Researcher: How does a nanobody grip a mostly helical surface where acidic side chains lie near an arginine and an exposed tryptophan? The target is an antibiotic biosynthesis monooxygenase from Acidisoma.

Target sequence: MISSTTILRAKPGYEGAIREALLDLAEFVQSEETETVDFRILADEQDKAIFTLLGRFTSRAALDLHLNSGVMERFLWGAKSMLDGPMTLSMGEEIFAKPATR

Starting nanobody: QVQLVESGGGLVQVGGSLRLSCVVSGSDFDGALIGWYRQAPGKRREMVADIADDGEAYYAGSVKGRFTISRDNAKKTSYLQMNNVKPEDTGVYYCRLWGEDSYWGQGTQVTVSS

A model of the two together, with the target as the first chain:
Amino acid sequence: MISSTTILRAKPGYEGAIREALLDLAEFVQSEETETVDFRILADEQDKAIFTLLGRFTSRAALDLHLNSGVMERFLWGAKSMLDGPMTLSMGEEIFAKPATR
Amino acid sequence: QVQLVESGGGLVQVGGSLRLSCVVSGSDFDGALIGWYRQAPGKRREMVADIADDGEAYYAGSVKGRFTISRDNAKKTSYLQMNNVKPEDTGVYYCRLWGEDSYWGQGTQVTVSS
């Protein structure tokens, strides 16, 4: 299992637009990415401009398909004018994960 | 109140051309990304083209080379030039504005006939 964490900050006034763009991406992930086993988008509790994406993939190949998908390319193209600074991306092999309760 | 009004839809023959317009009111159009989407009967709405405030555009693969998106910031209007239309281009075309929030127009029908 490989996991990714992405943190991005919307420019002032673009928080809603970024939220909508992220939900468009999430719709594609949910319907088309069978090897993405968990995908979460967090709106930060303290700063409404900050969004965090958490992805969990069966393999490096699954992660690469996610990062290089047409919908991801489109998201990054549109988001560049709405983001305040660069995104932070971290990727790692899972060394521990607690199974979901029930 | 933000309003988006599409126009220019109608009947067009295969291989023909059609130009759609989207007029935006009640918003700061100059800083916003604007796009065109379409929905055919029984299908999900799909992105057609997007254009940034500086004129840079992004196209769906199915329309690249045939459609051209443009904008006139003075008129707060986006245009979608549809050339060499195909039957699969039939659907309701919506414009979308990303500003402080995401807004949609009511749609305009395009029907491609042979």
């Amino acid at each position: 299992m490989i996991s990714s964490t992405t943190i991005l900050r919307a420019k002032p006034g673009y928080e809603g637009a970024i939220r909508e763009a992220l939900l468009d991406l999430a719709e594609f992930v949910q319907s088309e990415e069978t090897e993405t086993v968990d995908f979460r988008i967090l709106a930060d509790e303290q700063d409404k401009a900050i969004f965090t994406l958490l992805g969990r993939f069966t393999s490096r190949a699954a992660l690469d398909l996610h990062l290089n998908s047409g919908v991801m390319e489109r998201f990054l193209w549109g988001a560049k004018s709405m983001l305040d600074g660069p995104m932070t991306l971290s990727m790692g092999e899972e060394i521990f994960a607690k199974p979901a309760t029930r | 109140q933000v309003q988006l009004v599409e126009s220019g839809g109608g009947l067009v023959q295969v291989g023909g051309s059609l130009r759609l317009s989207c007029v935006v009111s009640g918003s700061d159009f100059d800083g916003a990304l604007i796009g065109w989407y379409r929905q055919a009967p029984g299908k999900r709405r799909e992105m057609v083209a997007d254009i940034a405030d500086d004129g840079e555009a992004y196209y769906a693969g199915s329309v690249k080379g045939r459609f051209t998106i443009s904008r006139d910031n003075a008129k707060k209007t986006s245009y979608l030039q549809m050339n060499n239309v195909k039957p699969e281009d039939t659907g309701v075309y919506y414009c979308r504005l990303w500003g402080e929030d995401s807004y949609w127009g009511q749609g305009t029908q395009v029907t491609v006939s042979s």

Modeller: It has to accommodate both charges while covering nonpolar surface. Every structure and binding outcome here is computed, not measured. Numbering is sequential along each chain, not by an antibody scheme. Each mutant is made from, and compared with, the best nanobody so far, the template.

Researcher: Suppose we change leucine 33 to histidine and aspartate 50 to threonine. In CDR1, Leu33 rests on target Trp77 and Gly78; in CDR2, Asp50 touches that tryptophan and pairs with target Arg74. What happens to binding?

Modeller: Predicted binding decreases sharply, and no reliable pose emerges. Losing either the nonpolar contact or the salt bridge could be responsible.

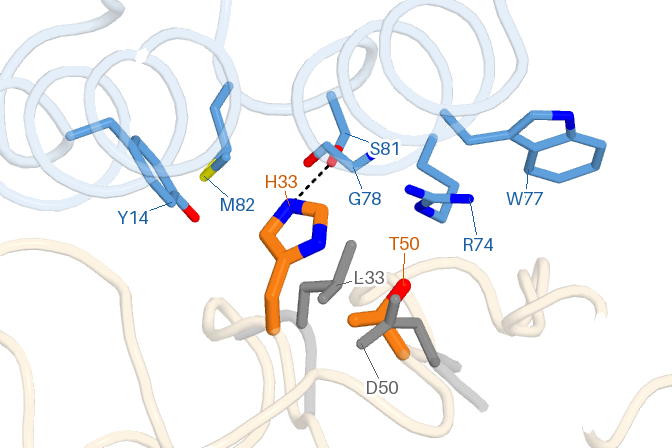
Leucine 33 to histidine and aspartate 50 to threonine, with old side chains gray, new ones orange, and target residues, including Arg74 and Trp77, blue. Here and below, any dashes link polar atoms that lie close in one sampled model; only those that persist from model to model count as bonds in the text.

Researcher: True or false: with leucine 33 to phenylalanine and aspartate 50 to leucine, at those same contacts, the nanobody binds less well.

Modeller: True, far less well in the prediction, which cannot place it confidently. Extra hydrophobic bulk apparently cannot replace the original pair.

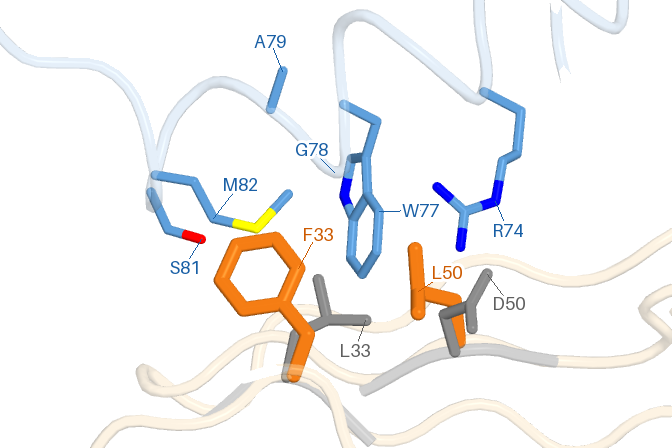
Leucine 33 to phenylalanine and aspartate 50 to leucine, overlaid on the template's pose by target Arg74 and Trp77.

Researcher: What do alanine 57 to threonine, tyrosine 58 to histidine and serine 102 to tyrosine do to affinity? In CDR2, Ala57 grazes target Trp77, while Tyr58 lies against target Glu73, Arg74 and Trp77, hydrogen bonding to the glutamate. CDR3's Ser102 touches target Glu20.

Modeller: They greatly lower predicted affinity. The pose is uncertain, and no single mutation can be blamed.

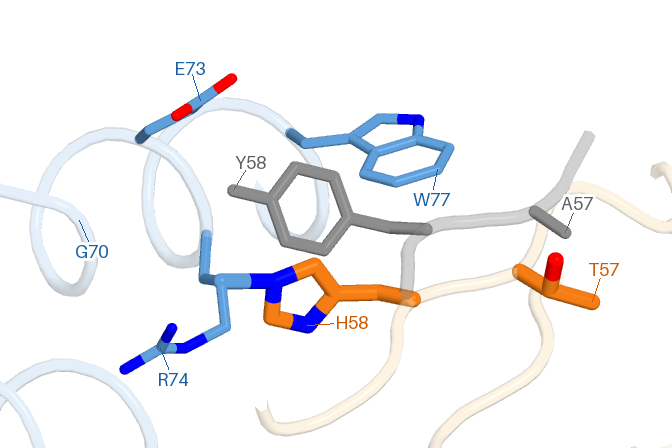
Tyrosine 58 to histidine and alanine 57 to threonine, with target Glu73, Arg74 and Trp77.

Researcher: Label glutamate 56 to aspartate as gain, loss or neutral. This CDR2 residue touches target Trp77 and pairs with target Lys80.

Modeller: Neutral, as modelled, so Glu56 stays. The shorter acid keeps both contacts, probably explaining the tolerance, and adds a hydrogen bond to the tryptophan without evident benefit.

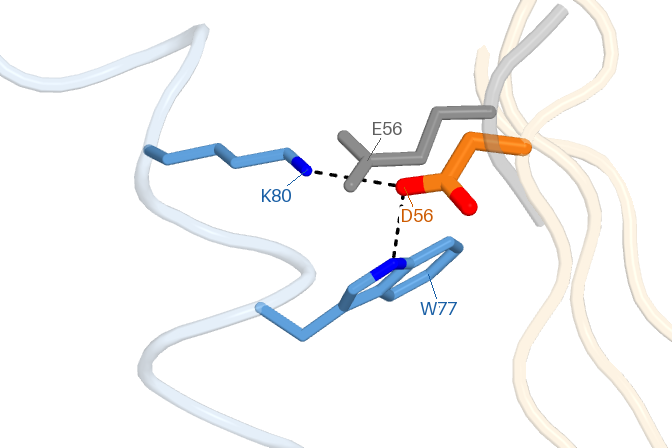
Glutamate 56 to aspartate, beside target Trp77 and Lys80.

Researcher: Up, down or flat: how does tyrosine 58 to threonine, replacing the ring against target Glu73, Arg74 and Trp77, affect binding?

Modeller: Predicted binding goes far down, with no dependable pose. Threonine keeps a hydroxyl but is presumably too small to cover that patch.

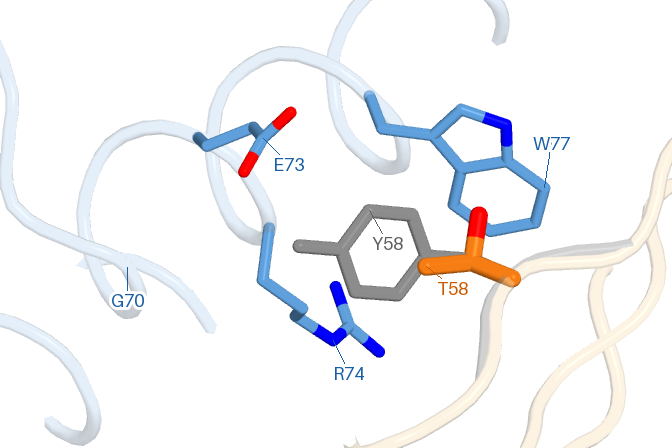
Tyrosine 58 to threonine, overlaid on the template's pose by target Glu73, Arg74 and Trp77.

Researcher: Suppose we change glycine 99 to alanine, where CDR3 brushes target Gly13, Tyr14 and Ala17. What happens?

Modeller: Predicted binding increases greatly, and this becomes the template. Ala99 only grazes target Tyr14 and Ala17, so contacts don't explain it. Alanine may restrain the loop in a useful shape.

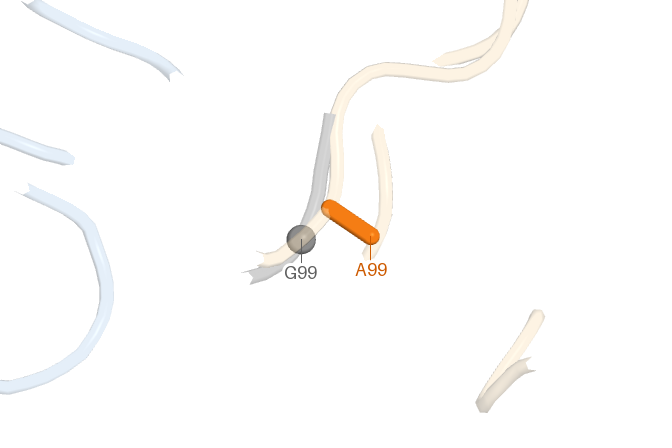
Glycine 99 to alanine, with no target residue near enough to draw.

Researcher: True or false: leucine 33 to isoleucine with tyrosine 58 to phenylalanine weakens binding. Both old residues touch target Trp77, and the tyrosine hydrogen bonds to target Glu73.

Modeller: False; it is predicted to bind better, and both join the template. The hydrogen bond goes, both positions keep their packing, and binder Ala52 now meets target Trp77. The fit may be snugger, though neither mutation alone can be credited.

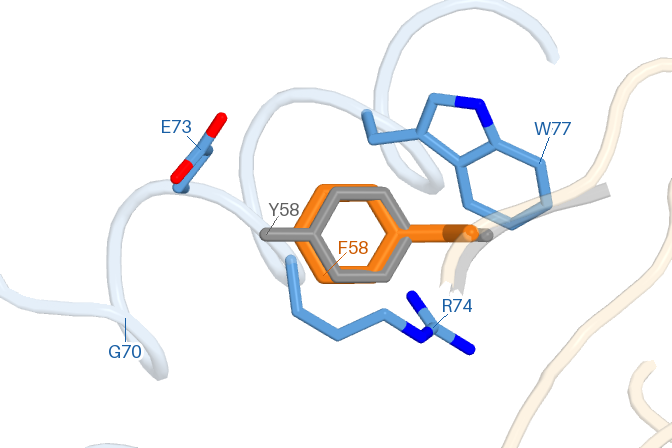
Tyrosine 58 to phenylalanine, with target Glu73, Arg74 and Trp77.

Researcher: What do isoleucine 34 to valine, alanine 99 to glycine and glutamate 100 to proline do to affinity? CDR1's Ile34 has no steady target contact, Ala99 only faint ones, and Glu100 makes a backbone-to-backbone hydrogen bond with target Ala17.

Modeller: They lower predicted affinity. Pro100 touches target Tyr14, but the backbone bond disappears and contacts around target Arg74 rearrange. Proline's missing amide hydrogen and glycine's flexibility are both plausible causes.

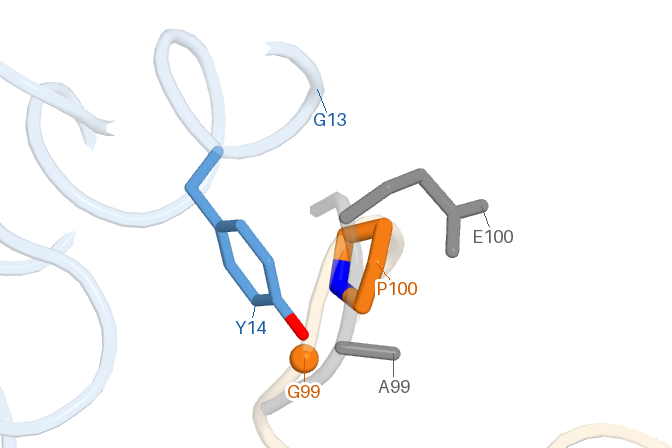
Glutamate 100 to proline and alanine 99 to glycine, near target Gly13 and Tyr14.

Researcher: Gain, loss or neutral: glutamate 100 to aspartate with serine 102 to threonine, at the contacts with target Ala17 and Glu20?

Modeller: A large predicted loss. Position 100 loses its backbone bond, Thr102 scarcely reaches target Glu20, and binder Arg96 sits near the like-charged target Arg74. CDR3 may have shifted.

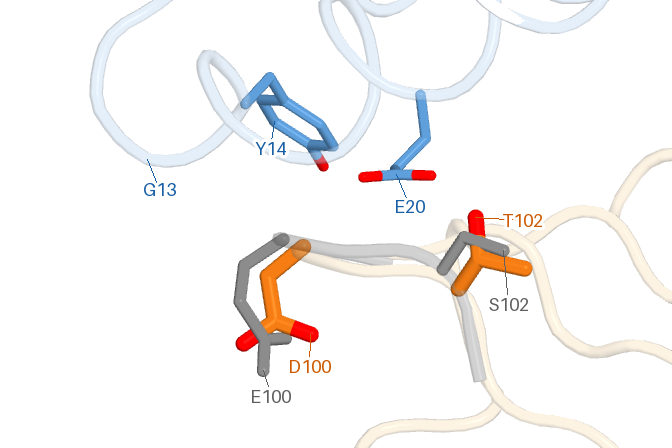
Glutamate 100 to aspartate and serine 102 to threonine, with target Gly13, Tyr14 and Glu20.

Researcher: Up, down or flat for isoleucine 33 to valine with aspartate 50 to tryptophan? Ile33 covers target Trp77 and Gly78; Asp50 pairs with target Arg74.

Modeller: Far down in the prediction, without a convincing pose. Tryptophan cannot form the salt bridge and may crowd the site, while valine offers less packing surface.

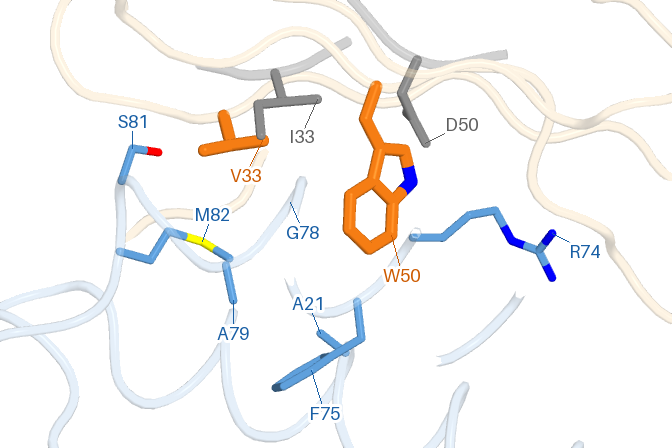
Aspartate 50 to tryptophan and isoleucine 33 to valine, near target Arg74, Gly78 and Met82.

Researcher: Suppose we introduce isoleucine 33 to leucine, phenylalanine 58 to leucine and arginine 96 to serine. The first two touch target Trp77; CDR3's Arg96 pairs with target Asp24. What happens?

Modeller: Predicted binding decreases steeply, and placement is unreliable. Earlier templates accommodate Leu33, so the lost ring or salt bridge seems likelier to matter.

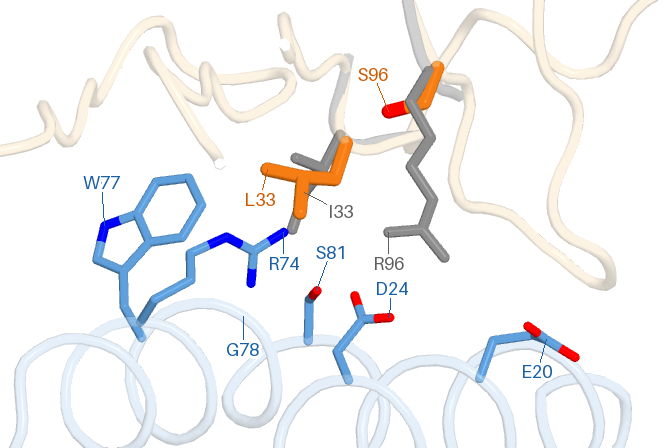
Isoleucine 33 to leucine and arginine 96 to serine, overlaid on the template's pose by target Glu20, Asp24 and Trp77.

Researcher: True or false: phenylalanine 58 to arginine, against target Glu73, Arg74 and Trp77, weakens binding.

Modeller: True, severely so as modelled, with no trustworthy pose. Arginine could pair with the glutamate, but it sacrifices the aromatic ring and may repel the target's arginine.

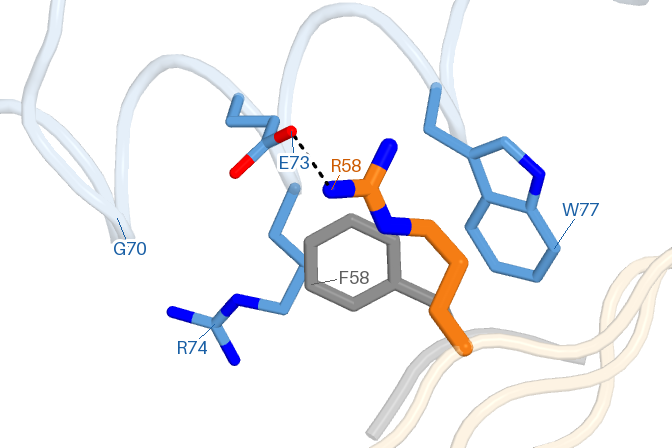
Phenylalanine 58 to arginine, with target Glu73, Arg74 and Trp77.

Researcher: What does isoleucine 33 to tyrosine, over target Trp77 and Gly78, do to affinity?

Modeller: It lowers predicted affinity. Tyr33 touches target Trp77 and Met82 and hydrogen bonds to target Ser81, but leaves the glycine. A compact aliphatic group probably sits better against the helix.

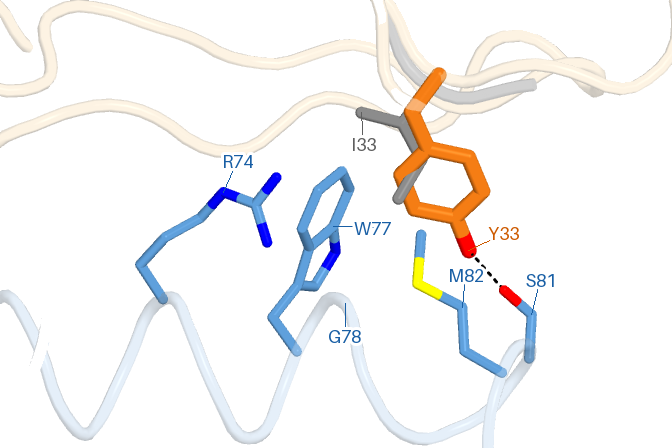
Isoleucine 33 to tyrosine, among target Trp77, Gly78, Ser81 and Met82.

Researcher: Gain, loss or neutral: serine 102 to threonine alone, where serine rests on target Glu20?

Modeller: A large predicted loss. That contact fades, binder Asp101 leaves target Gly16, and binder Arg96 again nears target Arg74. The added methyl may displace the loop, which could also explain the earlier mutant carrying Thr102.

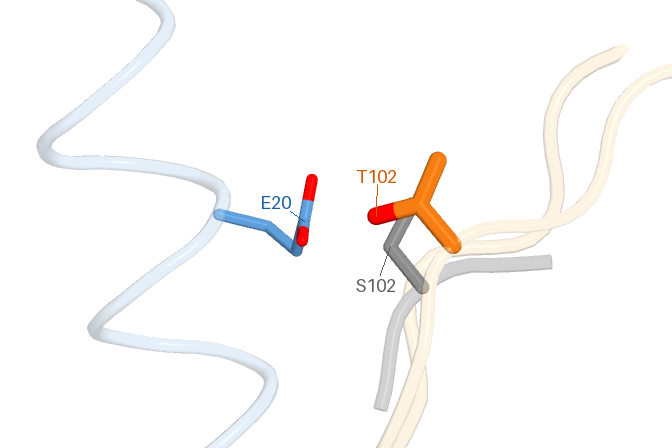
Serine 102 to threonine, beside target Glu20.

Researcher: Up, down or flat for isoleucine 34 to valine, alanine 57 to threonine and glutamate 100 to asparagine? Ile34 lacks steady contact, Ala57 grazes target Trp77, and Glu100 bonds to target Ala17's backbone.

Modeller: Predicted binding goes up, and all three enter the template. Their contacts are essentially unchanged and don't explain it. Removing a negative charge near an acidic helix might help, but no mutation is isolated.

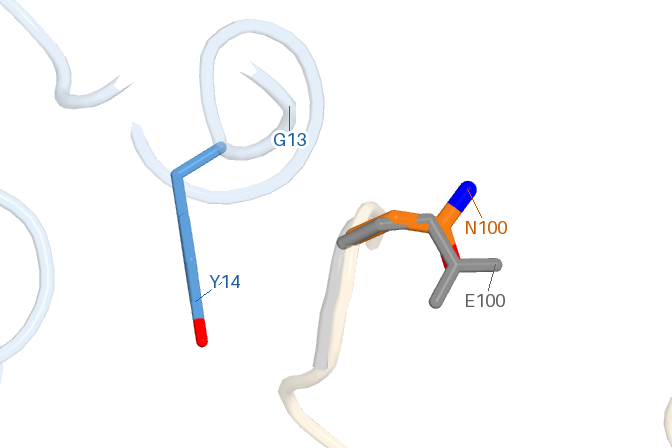
Glutamate 100 to asparagine, near target Gly13 and Tyr14.

Researcher: Suppose we change alanine 99 to leucine and asparagine 100 to arginine. Ala99 brushes target Tyr14 and Ala17, and Asn100 holds the backbone bond. What happens?

Modeller: Predicted binding decreases. The bond survives, Arg100 reaches target Gly13, and Leu99 makes only glancing contact. That offers no clear cause, though larger side chains may suit this loop poorly.

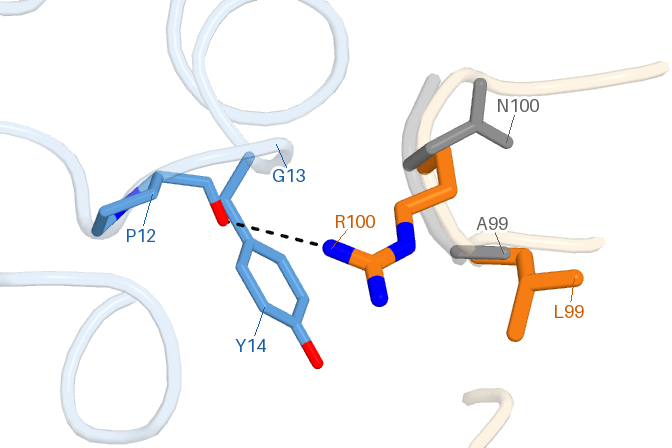
Asparagine 100 to arginine and alanine 99 to leucine, near target Pro12, Gly13 and Tyr14.

Researcher: Which design is best overall?

Modeller: The one carrying Ile33, Val34, Thr57, Phe58, Ala99 and Asn100. It has a confidently modelled interface and is predicted to bind far better than the start.

Its sequence: QVQLVESGGGLVQVGGSLRLSCVVSGSDFDGAIVGWYRQAPGKRREMVADIADDGETFYAGSVKGRFTISRDNAKKTSYLQMNNVKPEDTGVYYCRLWANDSYWGQGTQVTVSS

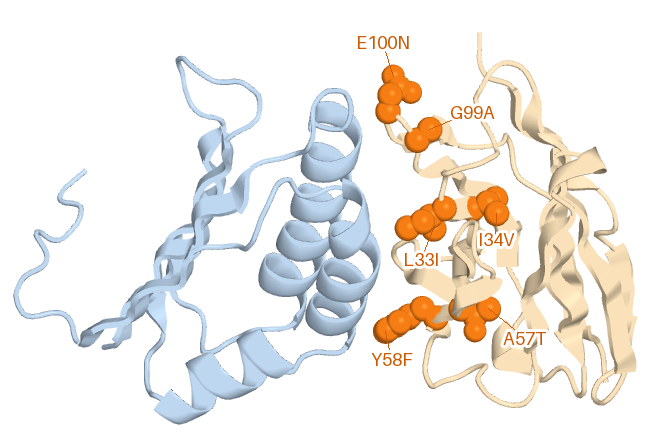
The final complex, with the target pale blue, the nanobody pale orange, and side chains differing from the start as orange spheres.

Researcher: What does this target want from a binder?

Modeller: The predictions favor nonpolar packing around target Trp77, with a compact aliphatic residue at binder position 33 and phenylalanine or tyrosine at 58. They favor designs that pair binder Asp50 with target Arg74 and binder Arg96 with target Asp24, though neither is mutated alone. Either acid serves at binder position 56.

In CDR3, where Trp98 covers target Glu20, Ala21 and Met82, they favor alanine at 99, serine at 102, and a residue such as asparagine at 100 that keeps the backbone bond to target Ala17. They disfavor tyrosine at 33, threonine or arginine at 58, glycine at 99 and threonine at 102.